The target was the delta subunit of a bacterial ATP synthase, or possibly one domain of it. The site was a largely helical surface with a short connecting loop, and the binder was a 123-residue nanobody. Every structure and binding outcome described here was computed rather than measured.

Target sequence: MKITKQARRHAKRLFQACLVNGLPDEQKMRATVSAVAERQPRGYLAILTHFQRLARLELARRKATIESAAPLSAAVREALQAHLVRRHGEGLRFEFLPNPSLIGGLRIQVGSNVYDGSLRARLRELEEKLAR

Starting nanobody: QVQLQESGGGLVQAGGSLRVSCAASGRTSDFKTVAWFRQAPGKEREFLAAMLPLDVTLYGDSVRGRFTISRDYAKNSVDLQLDGLRPEDTAVYYCAALRGDGSIRRPEGYAYWGQGTQVTVSS

The two are predicted to dock like this:
């Protein structure tokens, strides 16, 4: 199915209406999909297709993935989350994943940003302070 | 090419429950909506439920409150929980995937169909 410029603009307007304080509101997004699916206006499938793309892109932009070889303590996880929220803003969704191939290290990705070295050093500093 | 396969049908006593599953393989990125229909002997296919983008659900009037559609991300399936089954629920249950421009509640809008799974409810 082709997505016209009209359908893309309509989907963008609908998506913008789902933002609360700059963050996508899940209840509003679901209500919007329901309303479009029930009314089935001309081009509704193109509207829904682009709306879903906008939602997925925003969720991906706010996704913070932390991979580690060993489990991180609750204190370290909280400190890391607070640090990333200060750097990237509110509304981050965190995933902590095991990655045994990381020999003693961390891989941190927020959207398209990948952190190495400097953030790891800062986390080691925090771990030492919290262990005291 | 998309292939759909239903499972979980069987024989159950009235008042019982079953869970039917719809597994998709092939180019699953080509469809956005999976729905469940059923067809009793001598009847037209009846819309039961649909799983829409962002996990939004729609239900047919006859099954509202008794059937629950859900997505199982681990199995990559769309499941239909059938509760409070009655003998009139006896039918072949089909899953289907929507063509891009089709009507959600009508079978004519769907391009891909599974082979069906039989659900039989005894009194």
């Amino acid at each position: 199915m082709k997505i016209t410029k009209q359908a893309r603009r309509h989907a963008k307007r609908l998506f913008q209406a789902c933002l609360v304080n700059g963050l996508p509101d899940e209840q509003k997004m679901r209500a919007t999909v329901s309303a479009v699916a029930e009314r089935q206006p001309r081009g509704y499938l193109a509207i829904l297709t682009h709306f879903q793309r906008l939602a997925r892109l925003e969720l991906a932009r706010r996704k913070a993935t932390i991979e580690s070889a060993a489990p991180l303590s609750a204190a370290v996880r909280e400190a890391l989350q607070a640090h990333l929220v200060r750097r990237h803003g509110e509304g981050l969704r965190f995933e902590f994943l095991p990655n045994p191939s990381l020999i003693g290290g961390l891989r941190i990705q927020v959207g398209s940003n990948v952190y190495d070295g400097s953030l790891r050093a800062r986390l080691r500093e925090l771990e030492e302070k919290l262990a005291r | 090419q998309v292939q759909l396969q239903e499972s979980g049908g069987g024989l159950v006593q009235a008042g019982g429950s079953l869970r039917v599953s719809c597994a998709a393989s092939g180019r699953t990125s080509d469809f956005k909506t999976v729905a469940w229909f059923r067809q009793a002997p001598g009847k037209e296919r009846e819309f039961l439920a649909a799983m829409l983008p962002l996990d939004v659900t729609l239900y047919g009037d006859s099954v509202r409150g008794r059937f629950t559609i859900s997505r199982d991300y681990a199995k990559n399936s769309v499941d239909l929980q059938l509760d409070g089954l009655r003998p009139e629920d006896t039918a072949v249950y089909y899953c289907a995937a929507l063509r891009g421009d089709g009507s959600i509640r009508r079978p004519e809008g769907y391009a891909y169909w599974g082979q069906g799974t039989q659900v039989t409810v005894s009194s």

Residues are numbered sequentially along each chain, not by an antibody scheme. In the starting model, the nanobody's CDR2 loop laid P53, L54 and V56 against the helices. CDR3 reached target A37 and Y44, and K32 of CDR1 lay near target R56.

The first variant, L54D in CDR2, brought a large decline in predicted affinity from the starting design. The leucine had rested against target M29, V33 and F51, whereas the aspartate variant could not be placed with confidence. The likely cause was the cost of burying a charge among nonpolar side chains.

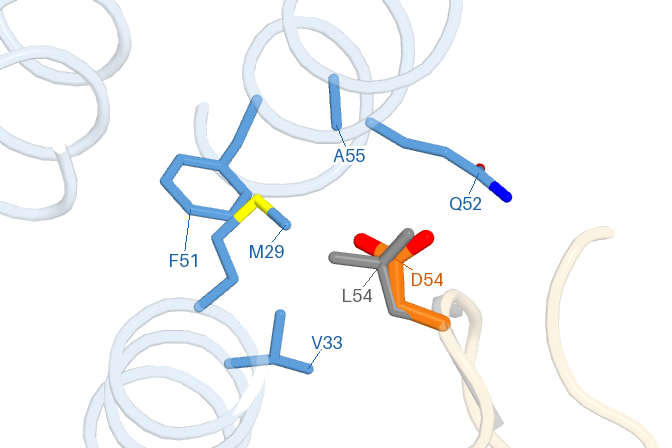
L54D laid onto the earlier pose near target M29, V33 and F51, with the old side chain gray, the new one orange and target residues blue. Throughout, dashed lines are the polar contacts of just the one model drawn; only those that persist from model to model count as bonds in the text.

Relative to the running best, still the starting design, V56W/G100L was predicted to bind far worse. V56 in CDR2 had fitted against target R30, V33 and S34, while G100 in CDR3 only grazed target L45. No reliable pose emerged. Tryptophan may have been too bulky, although this variant alone could not separate the two substitutions.

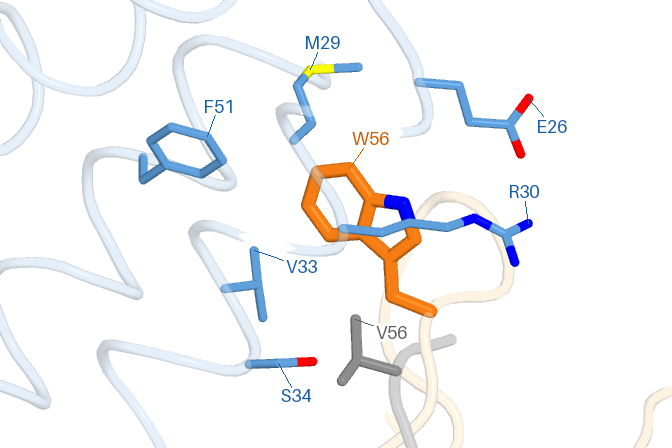
V56W beside target R30, V33 and S34.

With P53I in CDR2, modelled binding went up, and this variant became the running best. Proline had leaned on target Q52; isoleucine kept that contact and also reached target V33 and L48, probably filling a hydrophobic hollow more completely. Elsewhere, target E38 gained a contact with binder L58 and a salt bridge with binder R105.

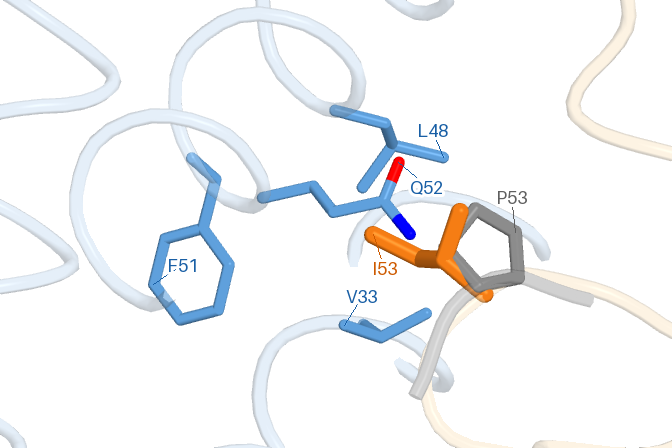
P53I among target V33, L48, F51 and Q52.

G100L alone was computed to be about neutral for binding and was not kept. Like glycine, leucine merely brushed target L45, so its added surface found little use. This pointed to tryptophan as the likelier source of trouble in V56W/G100L, though that pair had been tried before P53I.

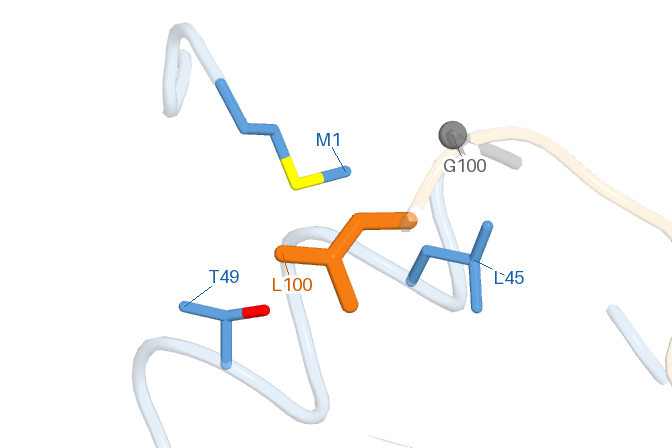
G100L near target L45 and T49.

D101F in CDR3 produced a steep fall in predicted affinity. The aspartate had only lightly touched target Y44 and L45, yet the phenylalanine variant had no dependable pose. Such sparse contacts did not explain the loss; the small polar side chain may have helped shape the loop.

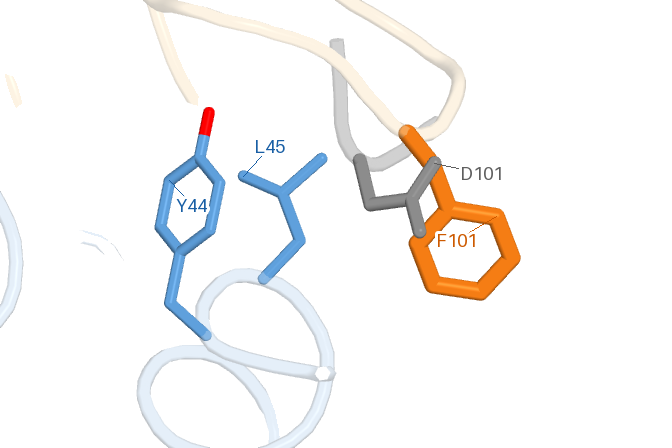
D101F beside target Y44 and L45.

Compared with the running best, the CDR2 variant L54P/D55E was expected to bind worse. L54 had contacted target M29 and V33 and made a backbone hydrogen bond to R30. In a shifted pose, the proline made a backbone hydrogen bond to target Q52 instead, and binder residue 55 moved from the fringe of target R30 to that of Q52 and R56. Binder L52 and D101 gained contacts with target A37 and Y44, respectively, but I53 lost target V33, and V56 lost target R30 and S34.

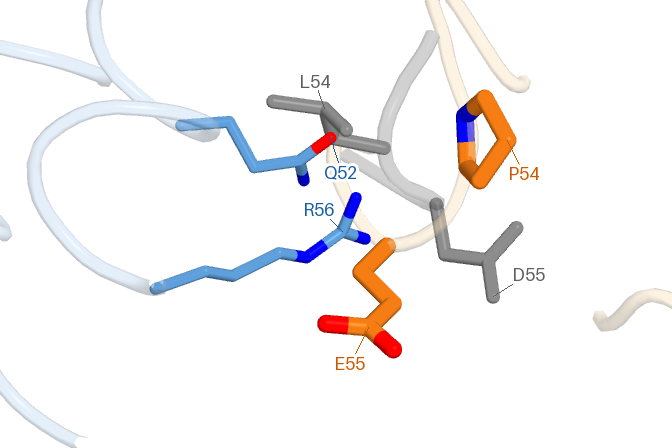
L54P/D55E near target Q52 and R56, with the old binder laid onto the new pose.

Predicted binding dropped sharply with L52W/S103V. L52 in CDR2 had sat loosely by target V33, A37 and L48, and S103 in CDR3 by target Q40 and Y44. The variant found no convincing placement. Crowding by the indole ring was plausible, but an effect of valine on CDR3 could not be excluded.

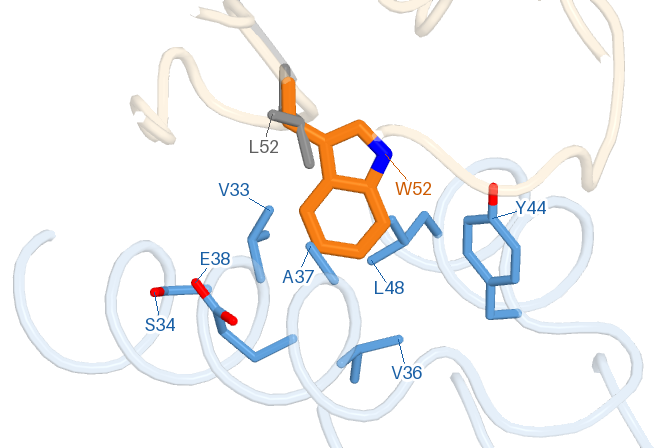
L52W laid onto the earlier pose near target V33, A37 and L48.

D55E alone was predicted to be roughly neutral and was set aside. Either acid made only glancing contact with target R30. By inference, the earlier decline with L54P/D55E owed more to the proline, which removed leucine's reach and constrained the backbone.

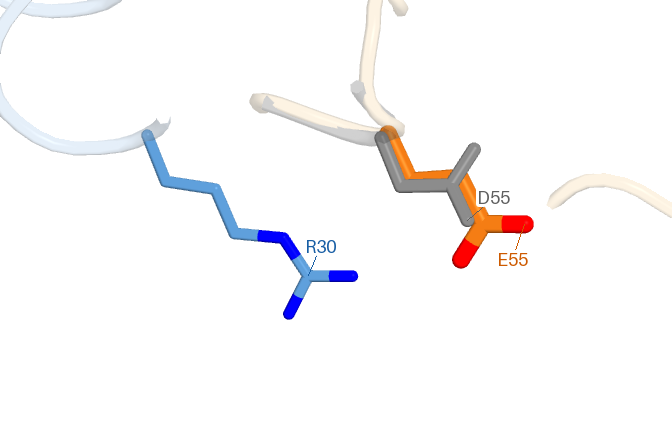
D55E beside target R30.

K32I/L98P improved predicted affinity, and both substitutions joined P53I in the running best. K32 had hydrogen-bonded to target Q52 but held its positive charge close to that of target R56. Isoleucine removed this pairing and settled against target L48 and T49. In CDR3, P98 pressed on target L45, where leucine had only skimmed Y44 and L45. Binder D101 also gained contact with target Y44, while binder L58 lost target E38. Charge relief and closer packing may both have helped, but neither substitution was tested alone.

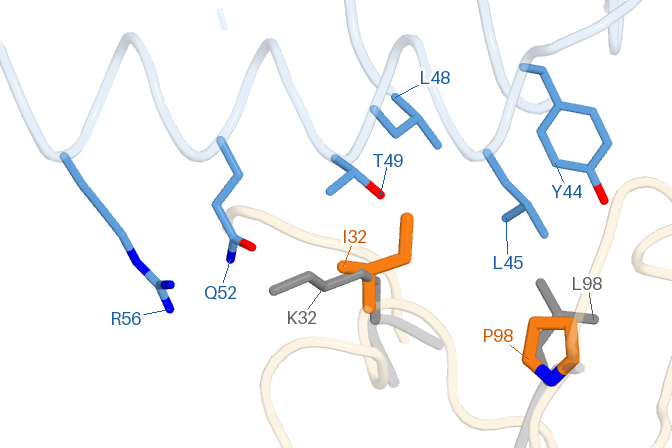
K32I/L98P with target L45, L48, T49, Q52 and R56.

Against this new running best, D55W was predicted to bind far worse. The aspartate had scarcely met target R30, and the tryptophan variant yielded no trustworthy pose, so lost contacts offered little explanation. Since glutamate had been tolerated, this CDR2 position may have needed a polar or acidic residue, or lacked room for a large ring.

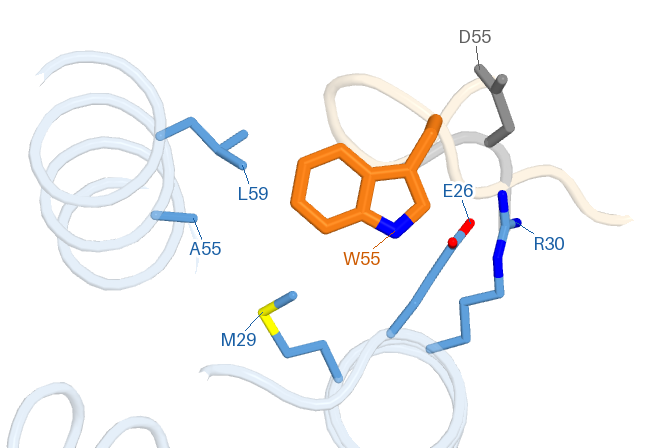
D55W near target E26, M29 and R30.

Computed binding rose with T33V in the binder's CDR1, and the substitution was carried forward. Both threonine and valine lay at the very edge of target L45, leaving the gain unexplained by contacts. Exchanging a hydroxyl for a methyl group preserved the shape and perhaps suited nonpolar surroundings better.

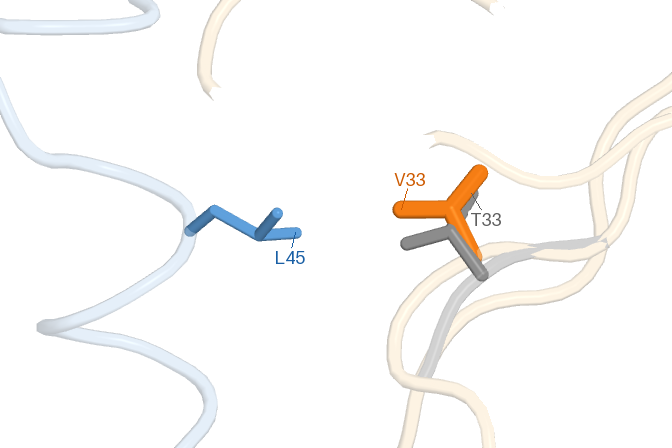
Binder T33V beside target L45.

D30E in CDR1 was modelled as essentially neutral for binding and was not adopted. Aspartate had formed a salt bridge with target R56, whereas glutamate held no steady contact. The bridge therefore seemed to contribute little, as is common for ion pairs exposed to water.

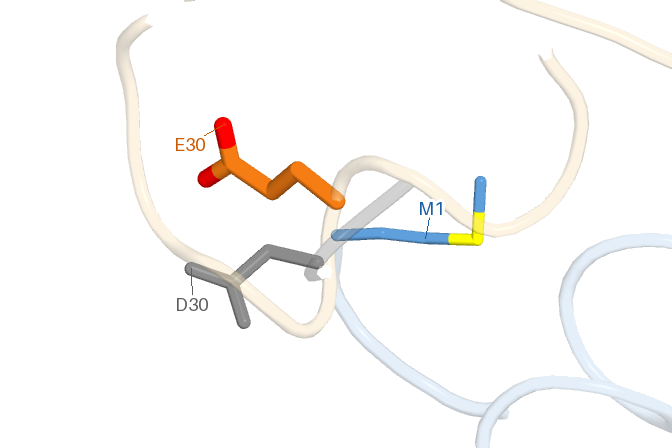
D30E with target M1, the old binder laid onto the new pose.

I104A in CDR3 led to a decline in predicted affinity. Isoleucine had covered target A37, Q40 and Y44 and made a backbone hydrogen bond to Q40; alanine hardly reached A37 and Q40. Binder D101 also lost its packing against target Y44 and its hydrogen bond to the L45 backbone, although binder L54 gained target F51. The larger side chain apparently anchored this stretch of the loop.

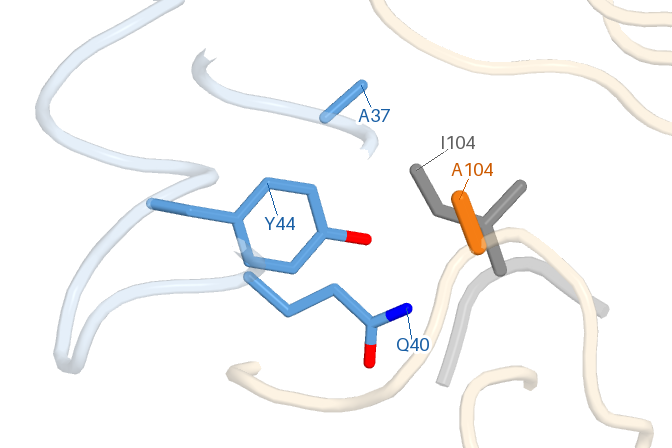
I104A among target A37, Q40 and Y44.

Relative to the running best, L52D/I53L was expected to bind much worse. By then, binder L52 rested on target V33 and A37, and I53 on target V33, L48 and Q52. The variant could not be positioned reliably. A carboxylate on this nonpolar patch was the more obvious suspect, but altered branching at position 53 may also have mattered.

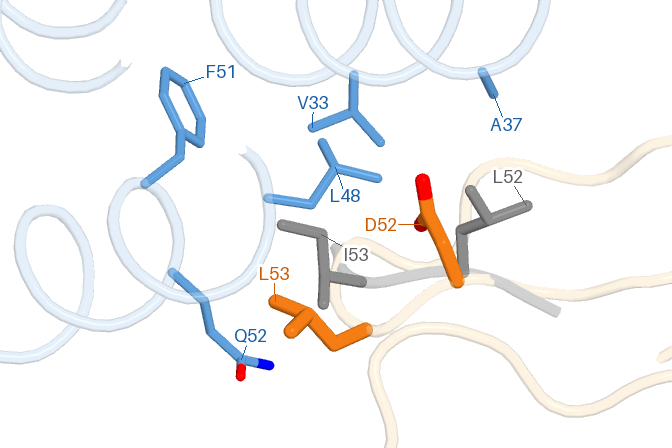
L52D/I53L laid onto the earlier pose near target V33, A37, L48 and Q52.

With V33E in the binder, predicted binding went down steeply. Valine had been in marginal contact with target L45. Glutamate formed a hydrogen bond to target Q52 and a salt bridge to R56, but in a different pose. The original arrangement probably could not accommodate the charge, consistent with the earlier preference for valine over threonine.

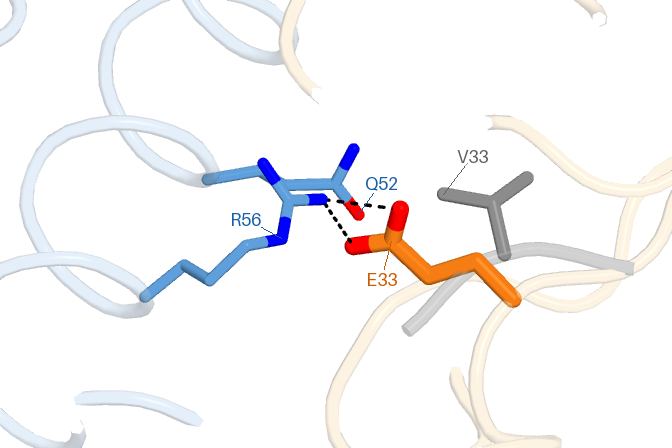
Binder V33E near target Q52 and R56, with the old binder laid onto the new pose.

L52P was predicted to be detrimental to binding. Leucine had spanned target V33 and A37, and proline retained only V33. New contacts from binder L54 to target V33 and from D101 to the target Y44 backbone evidently did not offset the shorter reach or a possible distortion of CDR2.

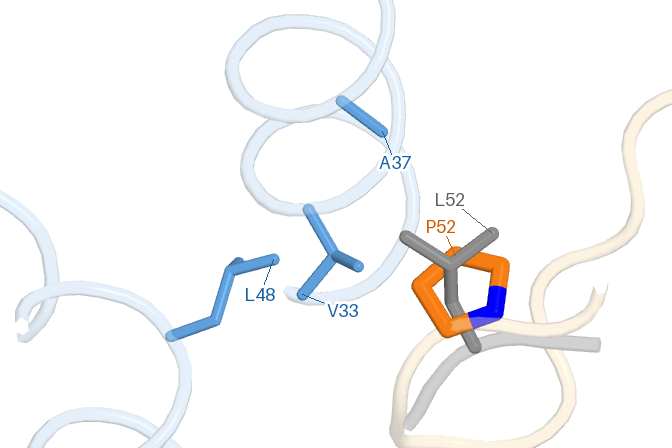
L52P beside target V33, A37 and L48.

V56M lowered computed affinity from that of the running best. Methionine kept valine's contacts with target R30 and V33 but lost S34, while binder L54 gained target V33. Together with V56W/G100L, this suggested that a compact, branched side chain fitted here better than a larger one.

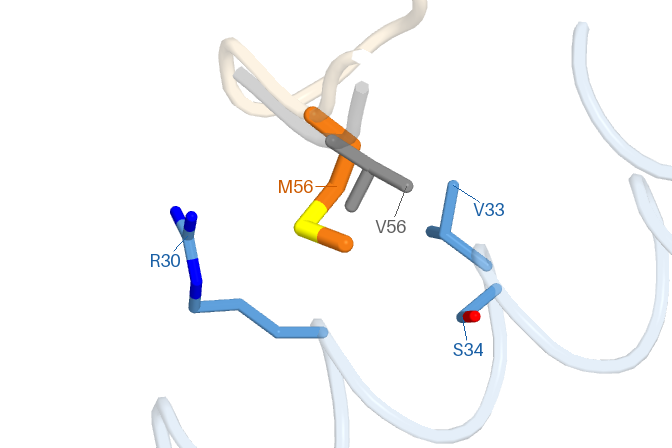
V56M among target R30, V33 and S34.

The best design overall carried K32I/T33V/P53I/L98P. It was predicted to bind far better than the starting nanobody, with moderate confidence in the modelled interface.

Final nanobody: QVQLQESGGGLVQAGGSLRVSCAASGRTSDFIVVAWFRQAPGKEREFLAAMLILDVTLYGDSVRGRFTISRDYAKNSVDLQLDGLRPEDTAVYYCAAPRGDGSIRRPEGYAYWGQGTQVTVSS

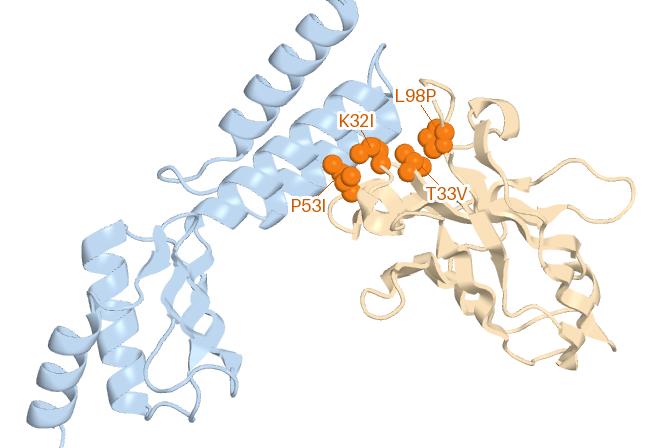
The whole final complex, with the target pale blue, the binder pale orange and the side chains that differ from the start as orange spheres.

Taken together, the predictions favored aliphatic side chains fitted closely to the target's helices. In CDR2, L52, I53, L54 and a compact V56 covered the patch around target M29, V33, A37 and L48. Binder I32 and P98, introduced together, covered target L45, L48 and T49, and valine was preferred at nearby binder position 33. In CDR3, the models favored the bulk of I104 against target A37, Q40 and Y44, supported by hydrogen bonds from D101 to the backbone of target G43 and L45 and a backbone hydrogen bond from G102 to target Y44.

The predictions disfavored acidic residues at binder positions 33 and 54, and probably 52; large aromatic rings at 55 and 101, and probably 52 and 56; proline at 52 and probably 54; a longer side chain at 56; and truncation at 104. A salt bridge to target R56 appeared to count for less than keeping the nonpolar contacts in register.